# Minibinder substitutions against a Psychrobacter DUF1285 protein

The target is a DUF1285 domain-containing protein from Psychrobacter.

Target sequence: MNDSTKPQNDFQNPQSDQTSTPDQTSNFDQNSQSDTDPLDSAMAHLSQYLKSATEQQQSLQIPPLKDWHPTQIGKIDIVIKANGDWWHEGRPIARKSLVRLFASVLWQEVIDGKITYFLKTPVQKLKIHVEDAPLLVNDVAVVMDKDVSFLEFSTTTGDVFRLDAEHPIGLRPFYPPSLAQKTLINDPDIRPYILVRDQLTALINRNTFYHLIDIGELVEVGGQSSLLLTSGGKNYRLVMPKLDKNFY

Starting binder sequence: MRGPMTGKDIRDEAEAARLKKVIRVLAAELNEDLDIADRSLPILRLTYDIYADRYERVFIRGEQ

Folding the sequences together gives this model.
Amino acid sequence: MNDSTKPQNDFQNPQSDQTSTPDQTSNFDQNSQSDTDPLDSAMAHLSQYLKSATEQQQSLQIPPLKDWHPTQIGKIDIVIKANGDWWHEGRPIARKSLVRLFASVLWQEVIDGKITYFLKTPVQKLKIHVEDAPLLVNDVAVVMDKDVSFLEFSTTTGDVFRLDAEHPIGLRPFYPPSLAQKTLINDPDIRPYILVRDQLTALINRNTFYHLIDIGELVEVGGQSSLLLTSGGKNYRLVMPKLDKNFY
Amino acid sequence: MRGPMTGKDIRDEAEAARLKKVIRVLAAELNEDLDIADRSLPILRLTYDIYADRYERVFIRGEQ
């Protein structure tokens, strides 16, 4: 009761009314008796949405990242390891649904000539660390679309896409982070990568790359071996990159 | 001894309490693992930002 000896609420929505509280207030803002804060009602609906989304394992949904202009610029201690695992404050993020959620908001920019990675939301842009590639391919399949075969790739975080001109594949050297400031080593690890979205690349994991070799054809042209892949009626070749030892 | 609270101080405390309530609901829905070390607050905020945007786009703006 308070100074509102009871409100009566001409406005709406009830609550399962009423039987008769004989008193009225015109305000829903007080939560002392039975008023519901609009934020609390929205949060209850959000909670139901989150429960449903988690149980259904929703497909990856990429939001309109480029339309967001967050004002809170910072960093978060998240590391995407070279093997594709996500760590926060030195501990693995074990819940795959959370990793998938965060991967949906991966963002990159070139700052001072260097690729910098972020998780971006409408209110925050948070710098993260990526040891190799921000995404990891763990499956490939041959799929048919109108009598044309495509190679379809899947990432550990829910991307599904095809090898085509918008998603080029290639081999590149990988330099371990502990050697990033040193001269190039003479025998770097050569790894396969594919462009996924928004300039974000994925490493193709070892088992998937072996599967890709079985799907494709090893060919030799001019004394150089390459892997020939066919997708969408077009040919794509994986060749060993040239390592320029004179750049140091 | 601290001086009396201003109206802005009261609003800031109320907003902080609402944020804590939101974070608790989110942690309960996502897993107590996010709550175990209380180091999860930055993760919970990030998760909230993403899902709040999805909710707004789908249920308030009618987007897909």

All structures and effects on binding described here come from computational prediction, and none has been measured.

## Trial 1: Val25 to Leu and Ile50 to Met

Binder Val25, in the first helix, grazes target Ser47, while Ile50, in the second, rests against target Leu101, Phe102 and Val105. Placed in the starting design, which is the first baseline, the pair seems strongly unfavorable to predicted binding.

No reliable bound structure emerges. Flexible methionine may fill that hydrophobic patch less well than branched isoleucine, but this trial cannot separate the substitutions.

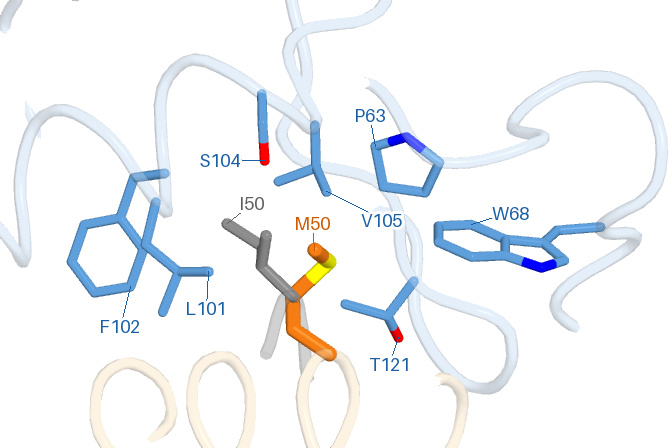
Ile50 to Met near target Leu101, Phe102 and Val105, with the old side chain gray, the new one orange and target residues blue. Here and below, any dashes link polar atoms that lie close in one sampled model; the text goes by what most predictions agree on, which may be fewer bonds.

## Trial 2: Arg18 to His

Arg18, in the binder's first helix, forms a salt bridge with target Asp37 and lies against Leu39. With histidine here, the binder is predicted to grip the target about the same, and the baseline stays.

The binder shifts, and His18 only brushes target Leu39 and Met43. The salt bridge is apparently dispensable.

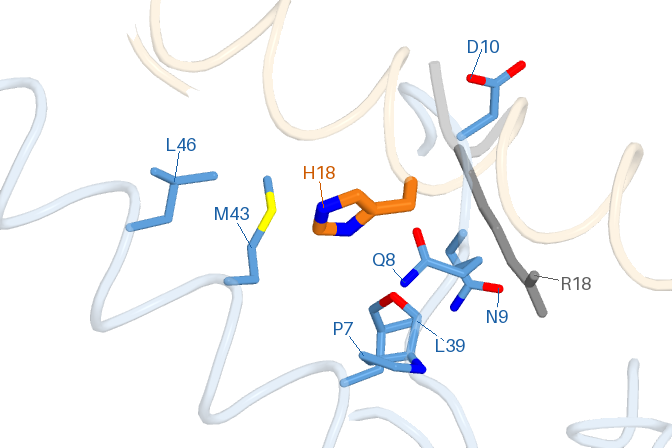
Arg18 to His, with target Leu39, Met43 and Leu46.

## Trial 3: Arg57 to Tyr

Arg57, in the binder's second helix, lies along target loop residues Pro63 and Pro64. Compared with the baseline, the tyrosine variant shows a large loss of predicted affinity.

Its placement is uncertain. A rigid ring may be unable to follow this loop as arginine's long, flexible chain does.

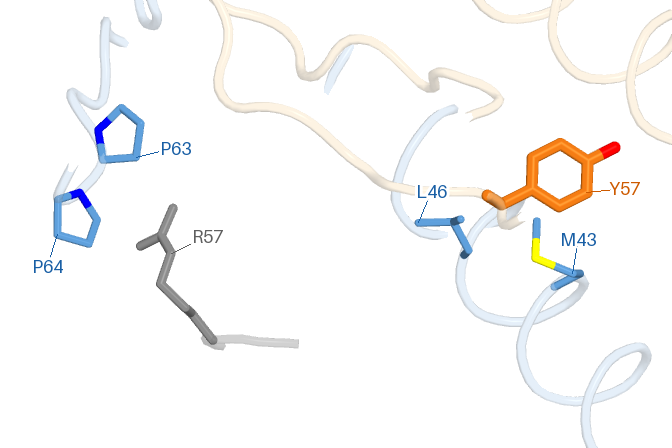
Arg57 to Tyr laid onto the earlier pose, with target Pro63 and Pro64.

## Trial 4: Asn31 to Gly and Asp49 to Gln

Binder loop residue Asn31 has no lasting target contact. Asp49, in the second helix, hydrogen-bonds to target Thr121 and Gln124 and sits against Thr121 and Val123. For this variant, predicted affinity falls sharply.

There is no dependable complex to inspect. Glycine could loosen the loop, and glutamine changes both reach and charge, but neither can be singled out.

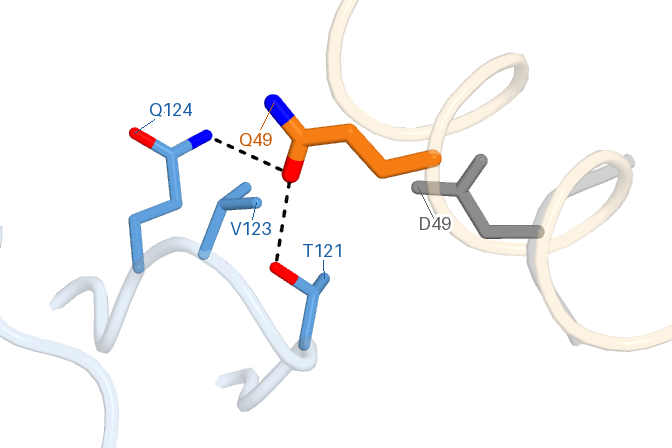
Asp49 to Gln, with target Thr121, Val123 and Gln124.

## Trial 5: Tyr48 to Phe and Arg54 to Gln

In the binder's second helix, Tyr48 leans on target Leu46, and Arg54 skims target Tyr49, Gln58, Gln61, Leu101 and Ser104. When both substitutions enter the baseline, predicted binding declines.

The binder moves and Phe48 keeps no regular contact, while Gln54 lies against target Tyr49 and hydrogen-bonds to it. That bond apparently fails to offset what is lost, though either substitution could be responsible.

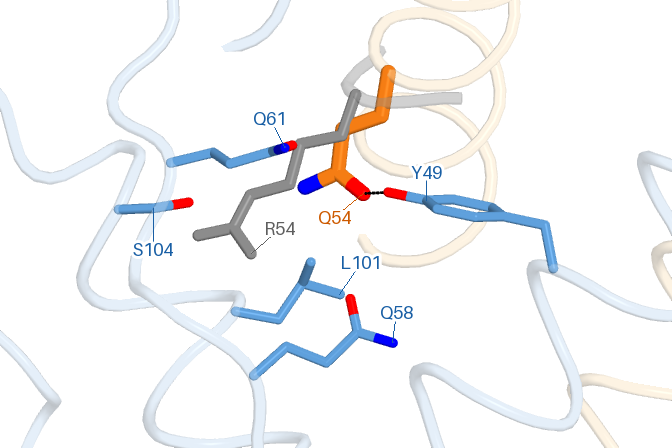
Arg54 to Gln, with target Tyr49, Gln58 and Gln61.

## Trial 6: Arg39 to Lys

Binder loop residue Arg39 touches target Glu89 and sits near the similarly charged Arg91. Lysine here seems inconsequential for predicted binding, so the baseline is unchanged.

In a shifted pose, Lys39 still touches Glu89 and is no longer close to Arg91. One long, positive side chain probably serves much like the other.

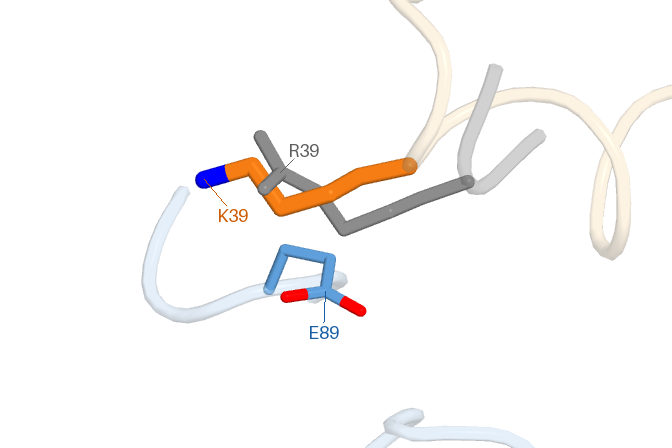
Arg39 to Lys beside target Glu89, with the old binder laid onto the new pose.

## Trial 7: Ile43 to Lys

Ile43, in the binder's second helix, nestles among target Ile78, His88 and Phe102. With lysine here, the binder is predicted to grip the target far worse.

No convincing complex forms in the model. The likely cause is the cost of burying a charge in a largely hydrophobic pocket.

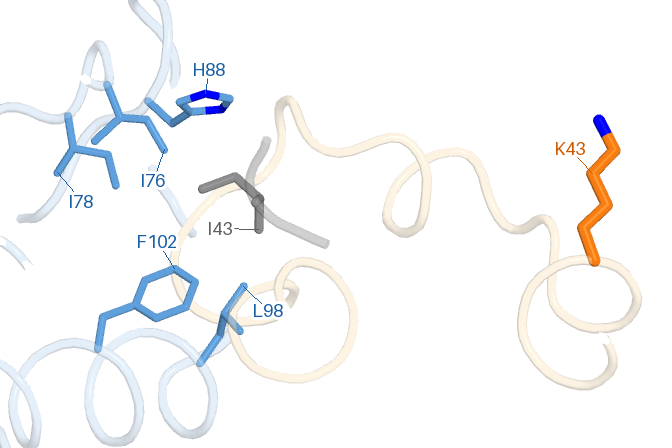
Ile43 to Lys laid onto the earlier pose, with target Ile78, His88 and Phe102.

## Trial 8: Ile43 to Thr and Arg57 to Met

These substitutions replace the binder's Ile43, beside target Ile78, His88 and Phe102, and its Arg57, beside Pro63 and Pro64. Compared with the baseline, the variant shows a large loss of predicted affinity.

The binding position is unresolved. Threonine is smaller and more polar than isoleucine, and methionine lacks arginine's charge. Both positions have already proved sensitive, so either change could account for the loss.

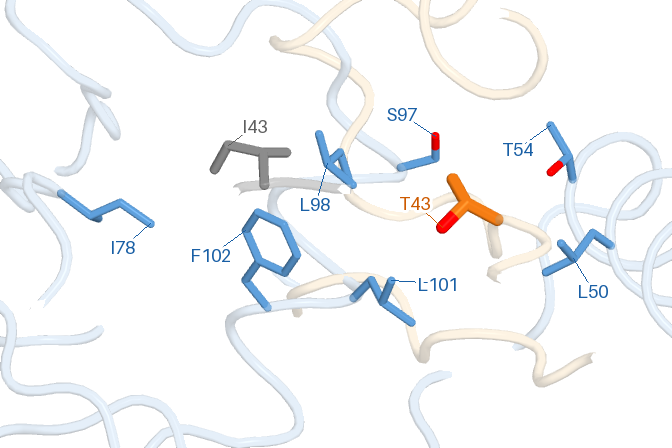
Ile43 to Thr laid onto the earlier pose, with target Ile78, Leu98 and Phe102.

## Trial 9: Tyr51 to Asn

Tyr51, in the binder's second helix, covers target Leu50 and Leu101. For the asparagine variant, predicted affinity falls steeply.

It has no trustworthy docked structure. A short, polar amide probably cannot supply the nonpolar surface that suits these leucines.

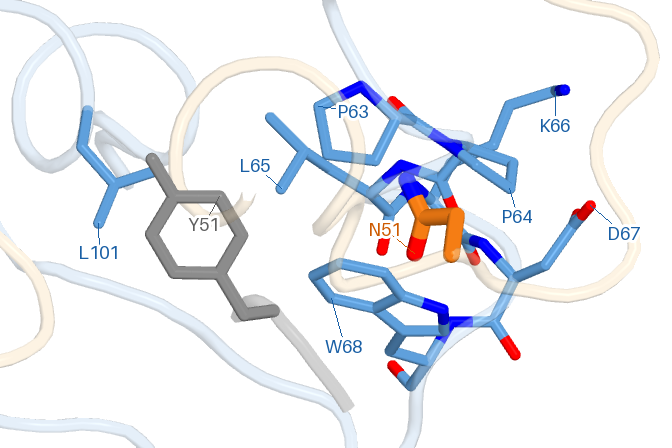
Tyr51 to Asn laid onto the earlier pose, with target Trp68 and Leu101.

## Trial 10: Ser40 to Asp and Leu46 to Ile

Binder loop residue Ser40 has no persistent target contact, and Leu46, in the second helix, meets target Phe102 and Leu119. When both substitutions are introduced, predicted binding improves, and this variant becomes the baseline.

The binder repositions. Ile46 keeps Phe102 and trades Leu119 for Leu126, while binder Ile50 loses touch with Phe102. Asp40 finds no regular partner. Isoleucine's branching may fit this hydrophobic surface better, or aspartate may stabilize the start of the helix; the trial does not distinguish them.

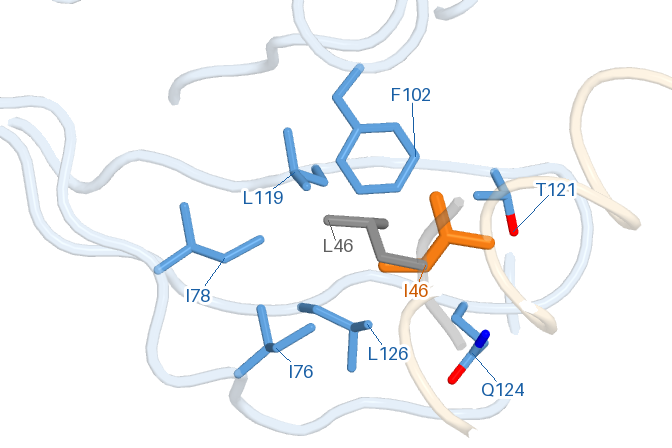
Leu46 to Ile, with target Phe102, Leu119 and Leu126.

## Trial 11: Ile43 to Glu

In the new baseline, binder Ile43 sits among target His88, Leu98 and Phe102. Glutamate here seems highly unfavorable to predicted binding.

The model cannot place the binder with confidence. Since lysine also fares badly, the pocket appears to need a nonpolar side chain and to reject either charge.

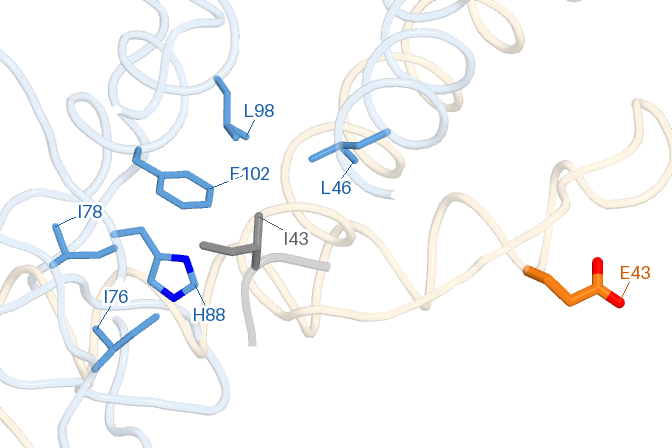
Ile43 to Glu laid onto the earlier pose, with target His88, Leu98 and Phe102.

## Trial 12: Ile46 to Gly and Thr47 to Gln

In the binder's second helix, Ile46 contacts target Phe102 and Leu126, and Thr47 contacts Leu101. With both substitutions, the binder is expected to grip the target much worse.

No clear binding mode remains. Glycine removes a hydrophobic side chain and tends to weaken helices, while glutamine brings a longer polar group toward Leu101. Either or both could matter.

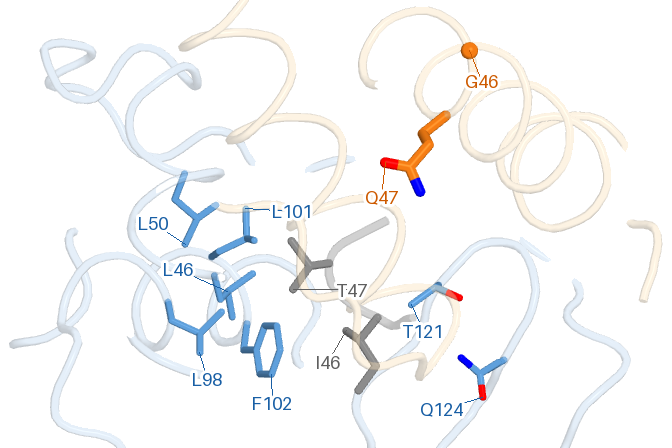
Ile46 to Gly and Thr47 to Gln laid onto the earlier pose, with target Leu101 and Phe102.

## Trial 13: Arg57 to His

Binder Arg57 still runs along target Pro63 and Pro64. Compared with the baseline, the histidine variant shows a large drop in predicted affinity.

Its bound structure is unreliable. As with tyrosine, a mostly uncharged ring appears to be a poor replacement for arginine, though whether reach, flexibility or charge matters most is unclear.

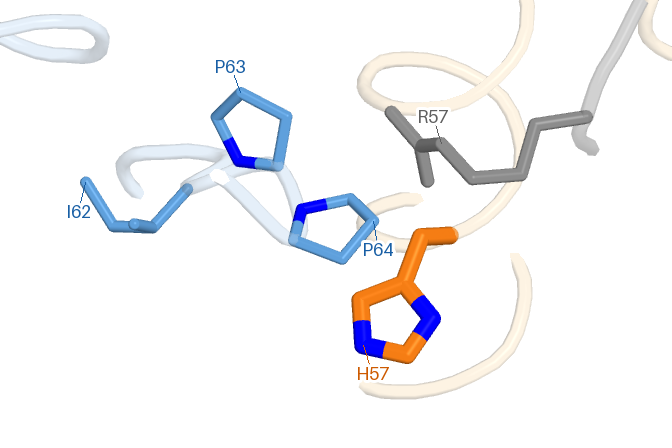
Arg57 to His laid onto the earlier pose, with target Ile62, Pro63 and Pro64.

## Trial 14: Asp53 to Ala and Gln64 to Asn

Asp53, in the binder's second helix, lies against target Trp68 and Pro122, whereas the terminal Gln64 has no consistent target contact. For this variant, predicted affinity rises, and both substitutions join the baseline.

Ala53 keeps the same neighbors and Asn64 stays free. As the pose adjusts, binder Arg57 loses Pro63 and Asp40 nears the similarly charged target Glu89. Alanine plausibly helps by favoring the helix and removing a charge from a nonpolar surface, although it is not tested alone.

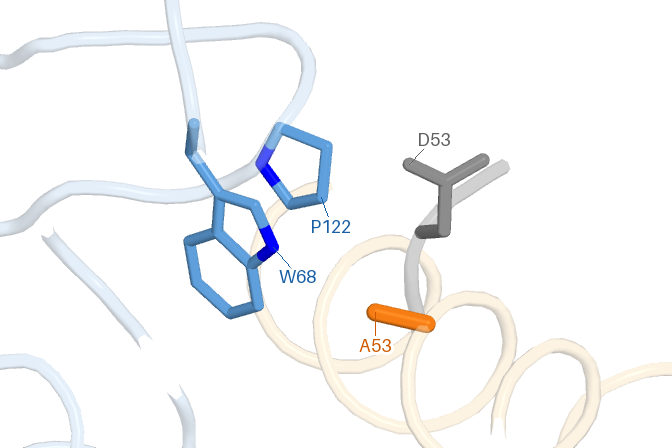
Asp53 to Ala beside target Trp68 and Pro122, with the old binder laid onto the new pose.

## Trial 15: Val25 to Leu

Binder Val25, in the first helix, now makes no lasting contact with the target. When leucine is introduced, predicted binding holds steady, and valine is retained.

Leu25 also has no regular partner. This points to Ile50 to Met as the likelier cause of the loss in trial 1, although the baseline has since changed.

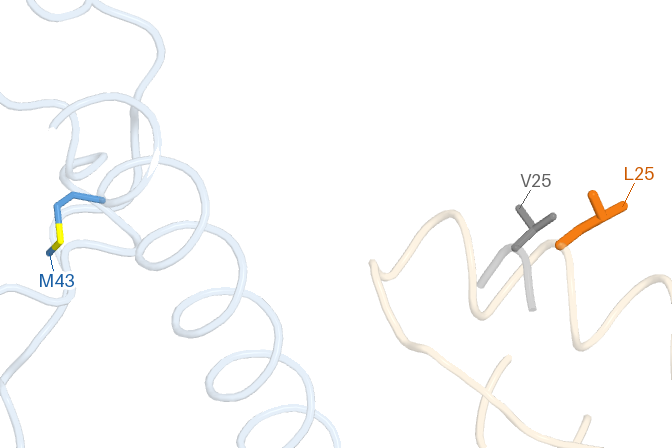
Val25 to Leu, with target Met43.

## Trial 16: Arg39 to Leu

In this baseline, binder loop residue Arg39 has no stable target partner. Leucine here seems strongly favorable to predicted binding and is carried forward.

The binder resettles, with Leu39 and Leu34 both against target Leu98. Target Arg95 gains a backbone hydrogen bond with binder Asp35 and a salt bridge with Asp38. Binder Asp40 is no longer close to Glu89, and Thr47 leaves Leu101. Unlike lysine, leucine offers a compact, uncharged surface, which probably anchors the loop on Leu98 and lets its aspartates approach Arg95.

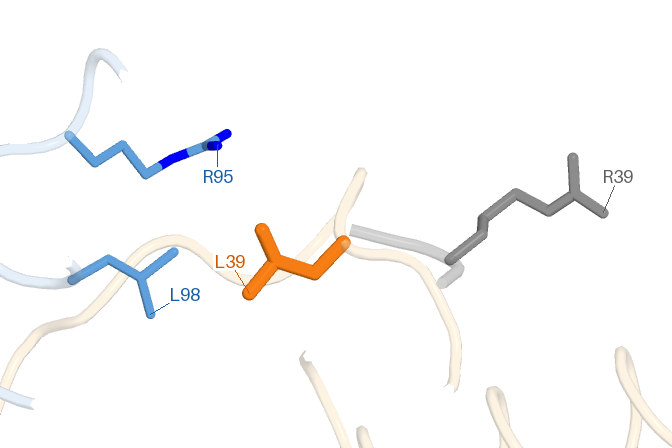
Arg39 to Leu near target Arg95 and Leu98, with the old binder laid onto the new pose.

## Trial 17: Asp49 to Gln and Tyr51 to Leu

Binder Asp49 hydrogen-bonds to target Thr121 and Gln124 and touches Val123, while Tyr51 rests on Leu101. With both substitutions, the binder is predicted to grip the target about the same, so neither is kept.

Gln49 preserves these interactions and adds close contact with Gln124, and Leu51 still covers Leu101. The pose shifts: binder Asp33 gains a backbone hydrogen bond with target Ser97, but the contacts of Leu34 with Leu98, Asp38 with Arg95 and Pro42 with Ile76 disappear.

Unless the substitutions offset each other, position 49 can do without its charge and position 51 without its ring. That casts suspicion on Asn31 to Gly in trial 4, albeit in a different background.

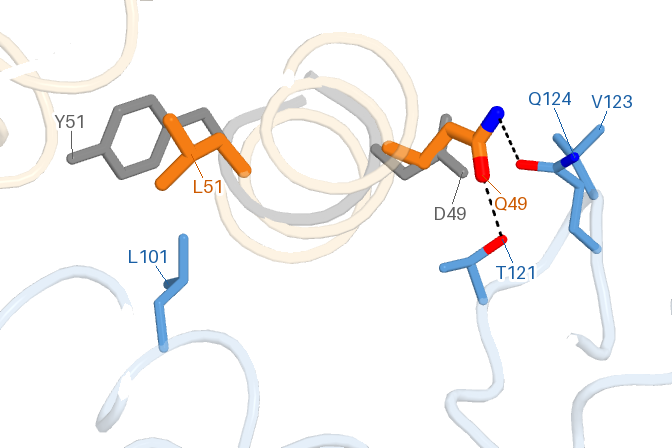
Asp49 to Gln and Tyr51 to Leu, with target Leu101, Thr121, Val123 and Gln124.

## Final design

The best design comes from trial 16 and carries Arg39 to Leu, Ser40 to Asp, Leu46 to Ile, Asp53 to Ala and Gln64 to Asn. It is predicted to bind far better than the starting design, with a confidently modelled interface.

Final binder sequence: MRGPMTGKDIRDEAEAARLKKVIRVLAAELNEDLDIADLDLPILRITYDIYAARYERVFIRGEN

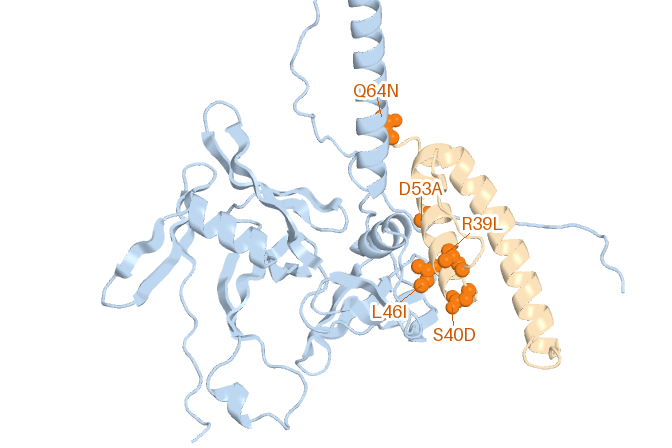
The final complex, with the target pale blue, the binder pale orange and side chains that differ from the start as orange spheres.

## What this target wants from a binder

The predictions favor a hydrophobic face on the binder's second helix. Ile43 meets target His88, Leu98 and Phe102, Ile46 meets Phe102 and Leu126, and Ile50 meets Leu101, Phe102 and Val105. Position 51 appears to need a sizeable nonpolar side chain, tyrosine or leucine, against Leu101.

Along the same helix, they favor a hydrogen-bonding group at 49 for target Thr121 and Gln124, probably a small nonpolar residue at 53 for Trp68 and Pro122, and arginine at 57 for Pro64. In the preceding loop, leucine at 39 gives the clearest single gain, joining Leu34 on target Leu98. Binder Asp35 and Asp38 pair with target Arg95, and Asp40 hydrogen-bonds to His88 in the final model. The first helix appears to matter less.

The predictions argue against either charge at 43, asparagine at 51, and tyrosine or histidine at 57. Glycine at 31 or 46, threonine at 43, glutamine at 47 and methionine at 50 or 57 are also suspect, but each is tested only alongside another substitution.